A lysine stands out from one strand of this site, a long, positively charged side chain bordered by hydrophobic ones. It belongs to a bacterial T9SS C-terminal target domain-containing protein, and the binder is an antibody Fv. All structures and outcomes here come from computer prediction, and real binding may differ.

Target sequence: MPIAAELSDPFNPSTQITFSLKENARVSLSVYDVLGRQVASLVDGQMIHGQHTITFDGTTLPSGLYICRLKTDSFSDEIKMLLLK

Starting antibody: VH: QVQLVQSGAEVKETGESLNISCKVSGNSSVRYAISWVRQMPGNGLEWMGRIDLEDSETNYRPSFQGHVTISADKSTSTAYLQWRSLKASDTAMYYCARSAVFNWDGILQFGPFDIWGQGTMVTVSS VL: EIVMTQSPLTLPVTPGAPASISCRSSQSLLDSDGYSYLDWYLQKPGQSPQLLIYLYFNRFSGVPDRFSGSGSGTDFTLKISRVEAEDVGVYYCMQNLKGSDFGQGTRLEIK

A model of the two together, with the target as the first chain:
Amino acid sequence: MPIAAELSDPFNPSTQITFSLKENARVSLSVYDVLGRQVASLVDGQMIHGQHTITFDGTTLPSGLYICRLKTDSFSDEIKMLLLK
Amino acid sequence: QVQLVQSGAEVKETGESLNISCKVSGNSSVRYAISWVRQMPGNGLEWMGRIDLEDSETNYRPSFQGHVTISADKSTSTAYLQWRSLKASDTAMYYCARSAVFNWDGILQFGPFDIWGQGTMVTVSS
Amino acid sequence: EIVMTQSPLTLPVTPGAPASISCRSSQSLLDSDGYSYLDWYLQKPGQSPQLLIYLYFNRFSGVPDRFSGSGSGTDFTLKISRVEAEDVGVYYCMQNLKGSDFGQGTRLEIK
């Protein structure tokens, strides 16, 4: 519930990441490869409560498995994303 | 750039205790685990176990459980491999290696060993 | 523990020739994400191991494109399209799905 990509989806080259905040929070939304290297920073800042949708553009990335991490002061969640070009 | 720097070579006698270290240096923004890998003279690689530097949770290969202790100091980003009483069969090269740690749906998964320490040679004589 | 079996254990190769190393696991390494958790490492003489291939086919940064990985589930192959002198060393497959287990190693030699 905290974070969802459009699941079961290989994507090419873009996908939408949807998450909900129960309260205003400082949010970090970042994407990593399986080596732990950060490949994108999608959000880093204050956000209001409610539902948010952010586009992740994989145009410059190779096909592979990627991990999206949502982090606030009180909460952390991760999802897998599969890029197939 | 992240590096793993291991403590120096050790020459010990059977029955002695030993603690060798693996310090993670450099900038790292992601959660890591440190694995210990043994290579006995003339032999292949053996995974011994790992420690997650975030929560200090350890996992051992069953054959090493009870024979060594893996620990860490989060404040110094250092992992340790410890023996209470060395045996001659502990003579080997010991490597540390890191992997990223990810938690999705409450399940931890681990990346490949992308960075390795230089190795610590341990020689145990009777 | 998953038993990892490599073949051959010693592989003499003429410079410039292709090489192929097989790795078989006692259990499937395929996860529900569609990837097999099989990595390849090279240990050059006198050096620490280094990552070559992860998640059975992905080349690690700086690894030449003459190295490629393939396979499925329990059977995996590392190929070198044209062997060079710097490729000498011991090649290990490793499962990374449930703990980690290495194969016995394959010593690549120039003949």
């Amino acid at each position: 519930m905290p974070i969802a990509a459009e699941l079961s989806d290989p994507f090419n080259p873009s996908t939408q990441i949807t998450f909900s905040l129960k309260e205003n929070a400082r949010v970090s939304l970042s994407v990593y490869d399986v080596l732990g290297r950060q490949v994108a920073s999608l959000v880093d800042g204050q956000m209001i409560h409610g539902q948010h949708t952010i586009t992740f553009d994989g145009t410059t990335l190779p096909s592979g498995l990627y991990i999206c991490r949502l982090k606030t002061d009180s909460f952390s969640d991760e999802i897998k994303m599969l890029l197939l070009k | 750039q992240v590096q793993l720097v291991q403590s120096g070579a050790e020459v010990k006698e059977t029955g002695e205790s030993l603690n060798i270290s693996c310090k993670v240096s450099g900038n790292s923004s992601v959660r890591y685990a440190i694995s210990w890998v043994r290579q006995m003279p003339g032999n292949g690689l053996e995974w011994m176990g790992r420690i997650d530097l975030e929560d200090s949770e350890t996992n051992y290969r069953p054959s090493f459980q009870g024979h060594v202790t893996i620990s860490a100091d989060k404040s110094t980003s250092t992992a340790y491999l410890q023996w209470r009483s060395l045996k001659a069969s502990d003579t080997a090269m010991y490597y540390c290696a890191r992997s990223a740690v990810f938690n999705w749906d409450g399940i931890l998964q681990f990346g490949p060993f992308d960075i390795w320490g230089q190795g610590t040679m341990v020689t145990v004589s009777s | 523990e998953i038993v990892m079996t490599q073949s051959p254990l010693t592989l003499p190769v003429t410079p410039g020739a292709p090489a192929s190393i097989s790795c078989r696991s006692s259990q499937s390494l395929l996860d529900s994400d569609g990837y097999s958790y099989l990595d390849w490492y090279l240990q050059k003489p006198g050096q620490s191991p280094q990552l070559l291939i992860y998640l059975y086919f992905n080349r690690f940064s700086g690894v030449p494109d003459r190295f490629s990985g393939s396979g499925s589930g329990t059977d995996f192959t590392l190929k070198i399209s044209r062997v060079e002198a710097e490729d000498v060393g011991v090649y290990y497959c490793m499962q990374n799905l449930k703990g980690s287990d290495f194969g016995q190693g394959t010593r690549l030699e120039i003949k």

Numbering runs sequentially along each chain. Antibody residues are marked heavy or light, and the parent is the best design so far. At the start, light Asp31 and Asp33 form salt bridges with that lysine, target Lys80, while heavy CDR-H3 and light CDR-L2 cover target Val34 and Leu35.

Q: What happens with heavy F102W and N103L plus light D31A and Y54I?

A: Predicted affinity falls sharply, and the parent stays. Heavy Phe102 lay against target Tyr32, Val34 and Ile67, heavy Asn103 made a backbone hydrogen bond with target Glu78, light Asp31 paired with target Lys80, and light Tyr54 covered target Val34 and Leu35. The variant cannot be placed reliably, and no single substitution can be blamed.

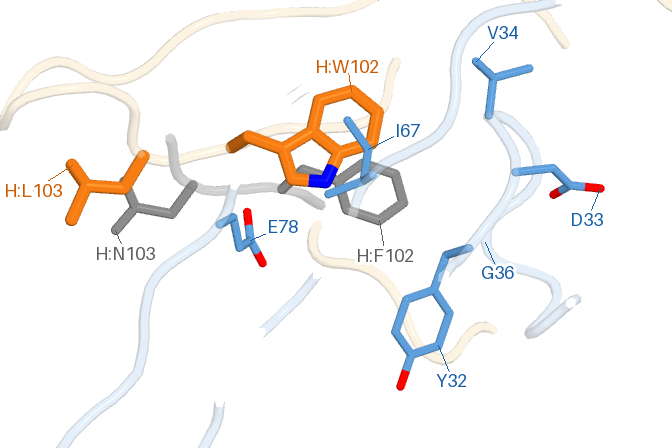
Heavy F102W and N103L, old side chains gray and new ones orange, with target Tyr32, Val34, Ile67 and Glu78 in blue. Here and below, any dashes link polar atoms that lie close in one sampled model; the text goes by what most predictions agree on, which may be fewer bonds.

Q: What does heavy F102D do in CDR-H3?

A: It is expected to hurt and is dropped. The phenylalanine's hydrophobic contacts give way to an uncertain binding position, probably because a carboxylate is costly to bury against target Val34 and Ile67.

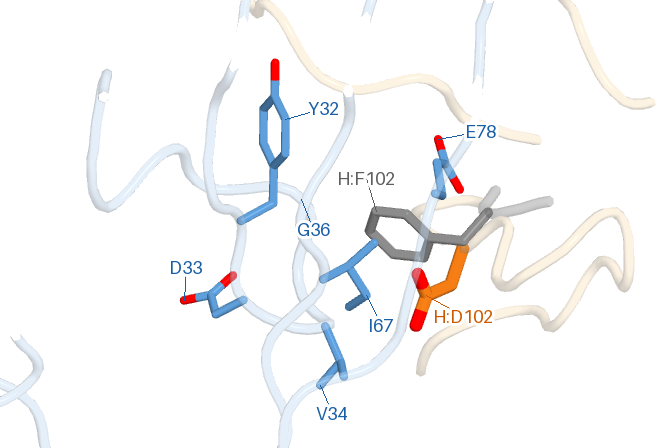
Heavy F102D, overlaid on the parent's pose, with target Tyr32, Val34 and Ile67.

Q: How does light F57N fare in CDR-L2?

A: It scores above the parent and replaces it. Neither side chain touches the target steadily, so the effect is presumably indirect. Elsewhere, heavy Arg31 gains a salt bridge to target Glu78, heavy Glu54 engages target Arg69 and Ser76, and light Tyr35 leaves target Gly64.

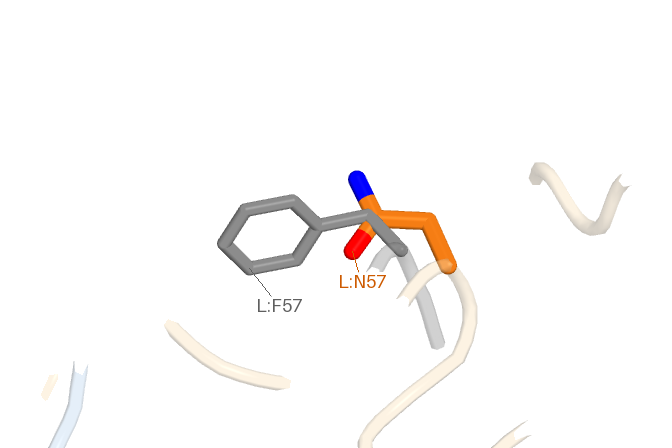
Light F57N, with no target residue near enough to draw.

Q: What about heavy S29D in CDR-H1?

A: Predicted affinity holds about level, so the parent stays. Aspartate hydrogen-bonds to target Tyr32 as serine did, but the backbone hydrogen bond with target Arg69 goes, apparently at little cost.

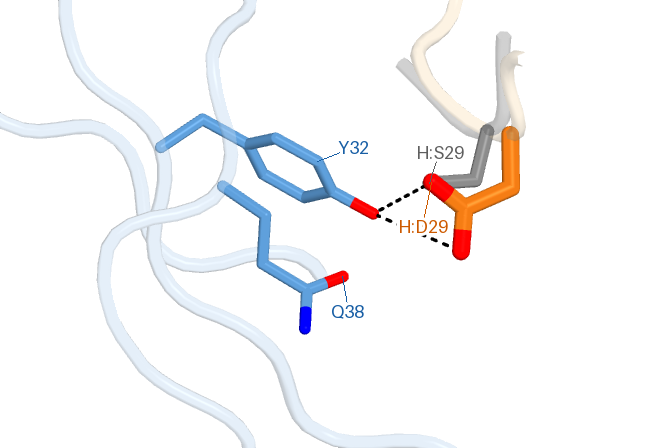
Heavy S29D with target Tyr32 and Gln38.

Q: What follows from heavy R31P in the same loop?

A: It is computed to be roughly neutral and is not kept. Arginine's salt bridge to target Glu78 is exchanged for proline's contact with target Arg69. Polar contacts from heavy Ser29 and Glu54 also go, while light Tyr35 regains target Gly64. These polar links seem dispensable.

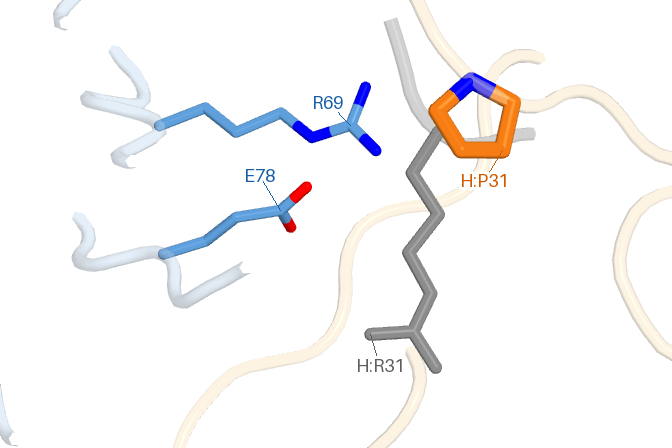
Heavy R31P with target Arg69 and Glu78.

Q: How do heavy A100Q, F102L and D114H combine with light D31E?

A: The set scores below the parent and is discarded. Heavy Gln100 and His114 add hydrogen bonds to the backbone of target Gly36 and Leu35, respectively. However, heavy Leu102 retains target Ile67 without Val34 or Lys80, and light Glu31 loses the salt bridge to target Lys80. The losses may outweigh the new bonds, though no substitution is isolated.

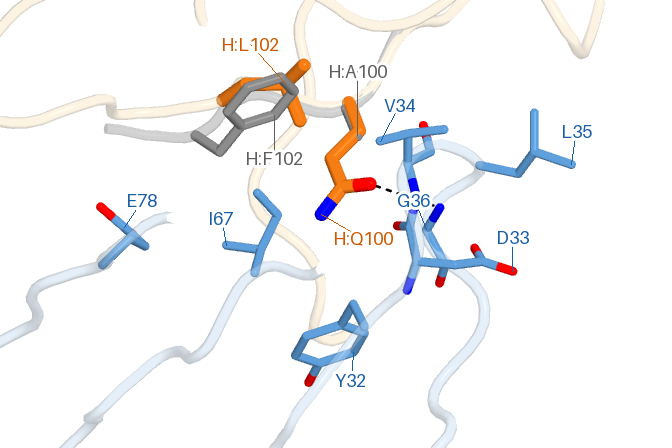
Heavy A100Q and F102L with target Val34, Leu35, Gly36 and Ile67.

Q: What does heavy V30T change in CDR-H1?

A: Predicted affinity rises, making this the parent. Threonine rests against target Tyr32 and Gly36 as valine did, and its similar shape with a hydroxyl may suit a partly exposed spot. Heavy Trp104 gains contact with target Ile67, while heavy Ser29 and Arg31 lose polar contacts.

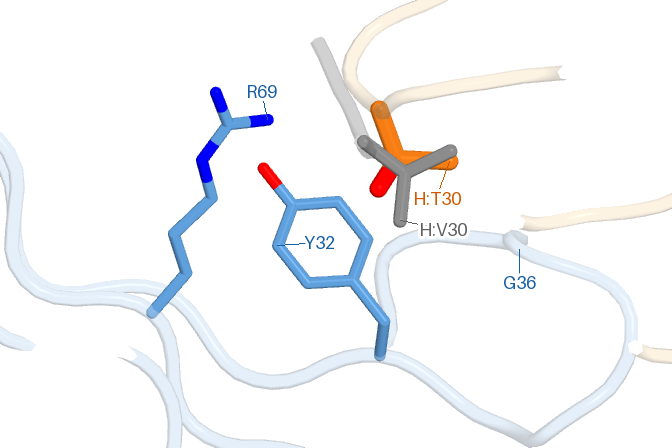
Heavy V30T with target Tyr32, Gly36 and Arg69.

Q: And heavy Y32T, further along that loop?

A: This is computed to be unfavorable, so tyrosine stays. It hydrogen-bonded to the backbone of target Gly36, whereas threonine makes no lasting contact and is probably too short. Heavy Trp104 also shifts from target Ile67 to Ile79.

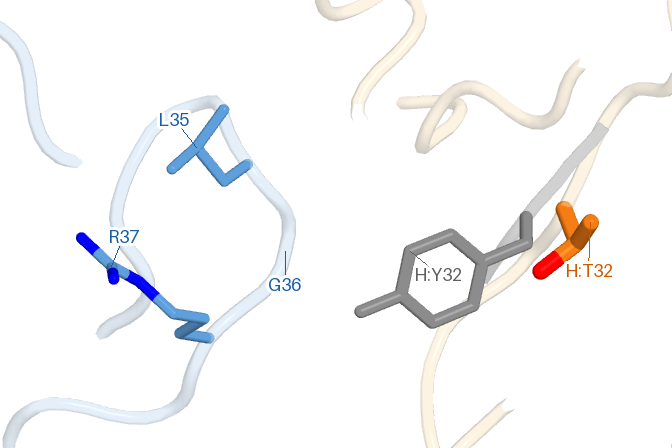
Heavy Y32T with target Leu35, Gly36 and Arg37.

Q: What comes of heavy S29L, T30I, A100P and Q109S?

A: They score far below the parent and are dropped. In the parent, heavy Ser29 and Thr30 met target Tyr32, heavy Ala100 grazed the target's Val34 loop, and heavy Gln109 hydrogen-bonded to target Lys80. No dependable arrangement emerges for the variant, so the cause is unclear.

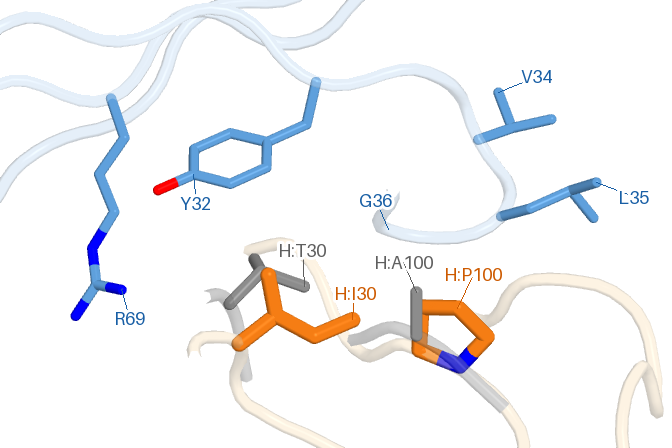
Heavy T30I and A100P with target Tyr32, Val34, Leu35 and Gly36.

Q: Does heavy E54D in CDR-H2 alter anything?

A: It scores about the same as the parent, which stays. Neither acid holds a steady target contact here, which may explain why length matters little.

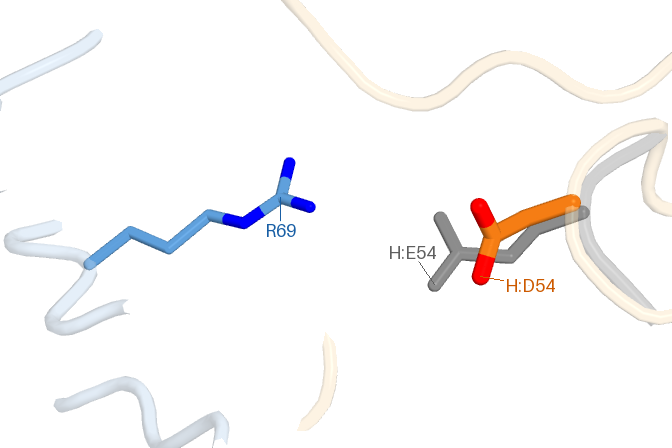
Heavy E54D with target Arg69.

Q: How do heavy T30I, A100P, N103S and D114T fare?

A: Together they are expected to hurt and are not kept. Heavy Ile30 preserves threonine's contacts, and heavy Pro100 and Thr114 settle closer against target Leu35. Heavy Ser103 bonds to the backbone of target Glu78 and Lys80, and polar contacts return elsewhere. Heavy Trp104 loses target Ile67, but the contacts do not clearly explain the decline.

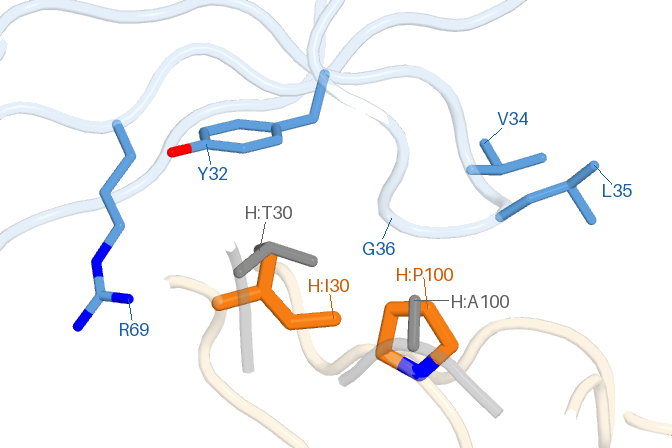
Heavy T30I and A100P with target Tyr32, Leu35 and Gly36.

Q: What about heavy T30S, F102N, N103S and P112V?

A: Predicted affinity falls steeply, leaving the parent in place. Heavy Ser30 adds a hydrogen bond to the backbone of target Gly36, heavy Ser103 bonds to target Glu78, and heavy Val112 keeps target Leu35. Heavy Asn102 retains target Ile67 but loses Val34, and hydrogen bonds to target Lys80 and Arg37 disappear. A polar amide on hydrophobic ground is one plausible cause.

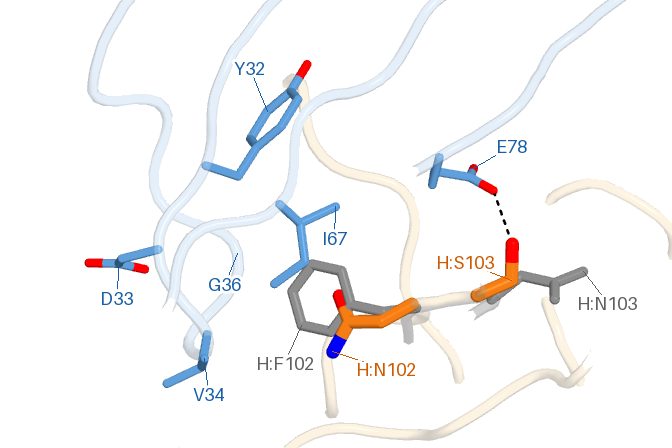
Heavy F102N and N103S with target Val34, Ile67 and Glu78.

Q: What happens with heavy S29L, Y32W and F102L plus light S61N?

A: The combination is computed to be favorable and becomes the parent. Heavy Trp32 trades tyrosine's hydrogen bond for packing against target Leu35 and Gly36, while heavy Leu29 gives up serine's backbone bond and only brushes the target. Heavy Leu102 keeps target Val34 and Ile67, and light Asn61 keeps the bond to target Arg37. Heavy Trp104 spreads onto target Val34, Leu65 and Ile79, as heavy Asn103 and Gln109 lose hydrogen bonds. Broader hydrophobic burial may explain the gain, which this trial credits only to the group.

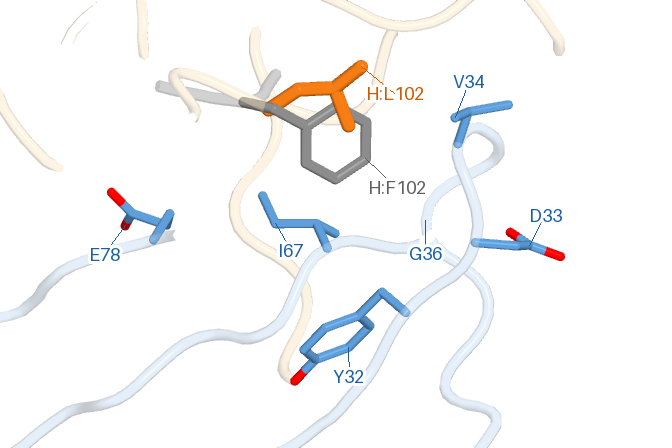
Heavy F102L with target Tyr32, Val34 and Ile67.

Q: What does heavy W32Y do in this setting?

A: The variant scores far below the parent, so tryptophan stays. Tyrosine does not hold target Leu35 and Gly36, heavy Thr30 loses target Gly36, and heavy Trp104 leaves target Val34 and Leu65. The larger ring therefore appears important in this parent, perhaps by seating neighboring residues too.

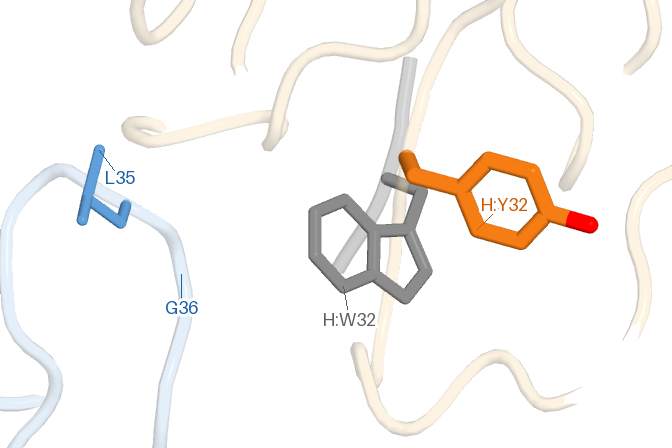
Heavy W32Y with target Leu35 and Gly36.

Q: How does light D33E fare in CDR-L1?

A: It is expected to hurt badly and is dropped. Glutamate keeps the salt bridge to target Lys80 but leaves target Leu65 and approaches the like-charged target Asp9. Light Asp31 loses its own salt bridge, heavy Trp104 leaves target Val34, and heavy Asp105 loses a backbone bond with target Glu78. The extra length seems to upset a close fit.

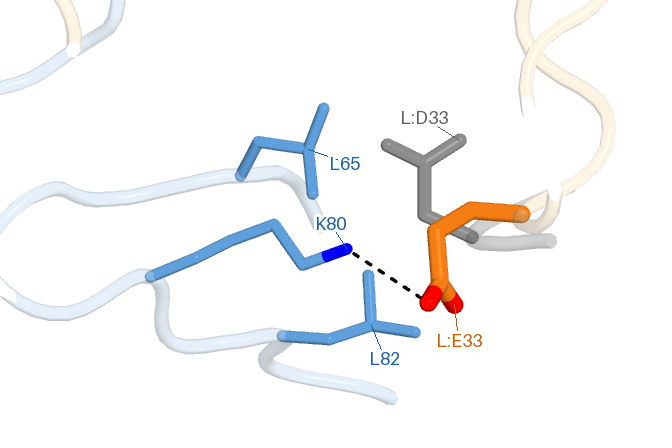
Light D33E with target Leu65, Lys80 and Leu82.

Q: What does heavy P112K do in CDR-H3?

A: It is computed to be strongly unfavorable, and proline stays. Proline sat against target Leu35, whereas the lysine variant has no trustworthy placement. A charge beside that leucine, or lost loop rigidity, could be responsible.

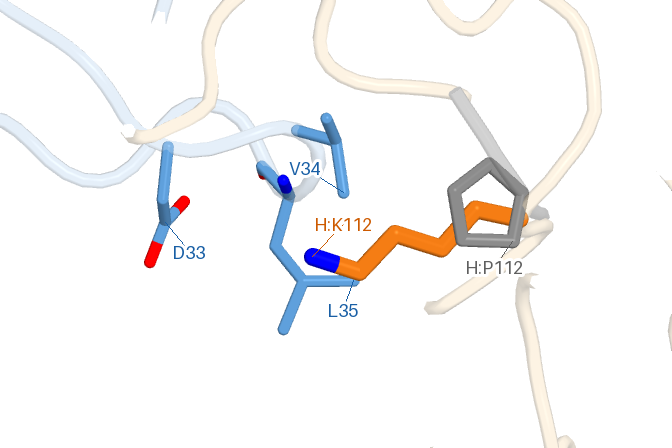
Heavy P112K, overlaid on the parent's pose, with target Val34 and Leu35.

Q: What follows from heavy T30R and G111V with light Y35H and Y37K?

A: Predicted affinity falls a long way, and the parent stands. Heavy Thr30 touched target Tyr32 and Gly36, heavy Gly111 skimmed target Val34, light Tyr35 lay on target Leu65, and light Tyr37 was near target Lys80. The variant's position is unresolved. Crowding or charge repulsion could contribute, but neither is isolated.

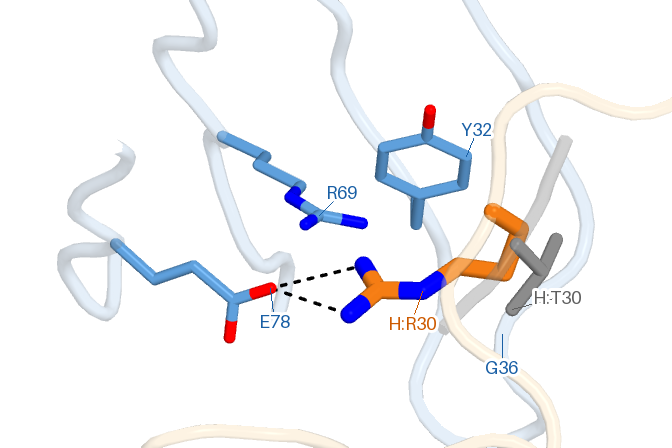
Heavy T30R with target Tyr32, Gly36 and Arg69.

The best design carries heavy S29L, V30T, Y32W and F102L with light F57N and S61N. It scores far above the start, with a confidently predicted interface.

Final antibody: VH: QVQLVQSGAEVKETGESLNISCKVSGNSLTRWAISWVRQMPGNGLEWMGRIDLEDSETNYRPSFQGHVTISADKSTSTAYLQWRSLKASDTAMYYCARSAVLNWDGILQFGPFDIWGQGTMVTVSS VL: EIVMTQSPLTLPVTPGAPASISCRSSQSLLDSDGYSYLDWYLQKPGQSPQLLIYLYNNRFNGVPDRFSGSGSGTDFTLKISRVEAEDVGVYYCMQNLKGSDFGQGTRLEIK

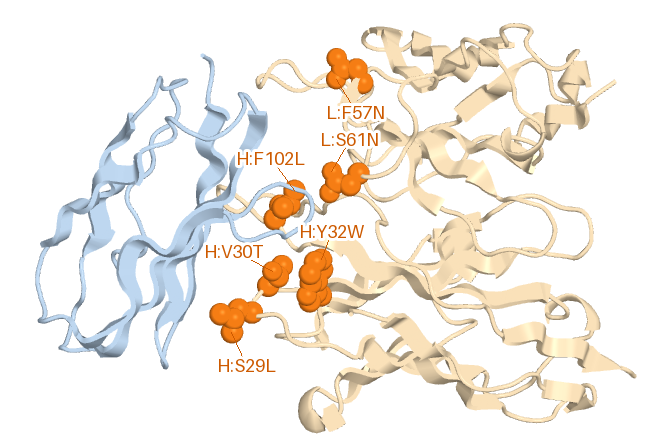
The final complex, target pale blue and antibody pale orange, with side chains that differ from the start as orange spheres.

The predictions favor hydrophobic cover for target Val34, Leu35, Leu65 and Ile67. That means tryptophan at heavy 32, a nonpolar residue such as leucine at heavy 102, and proline at heavy 112, supported by heavy Trp104 and the rings of light Tyr35, Tyr54 and Phe60. Around this core they favor threonine at heavy 30, short aspartates at light 31 and 33 for target Lys80, and asparagine at light 57. They disfavor acid at heavy 102, lysine at heavy 112, smaller side chains at heavy 32 and a longer acid at light 33. Extra hydrogen bonds alone do not assure higher predicted affinity.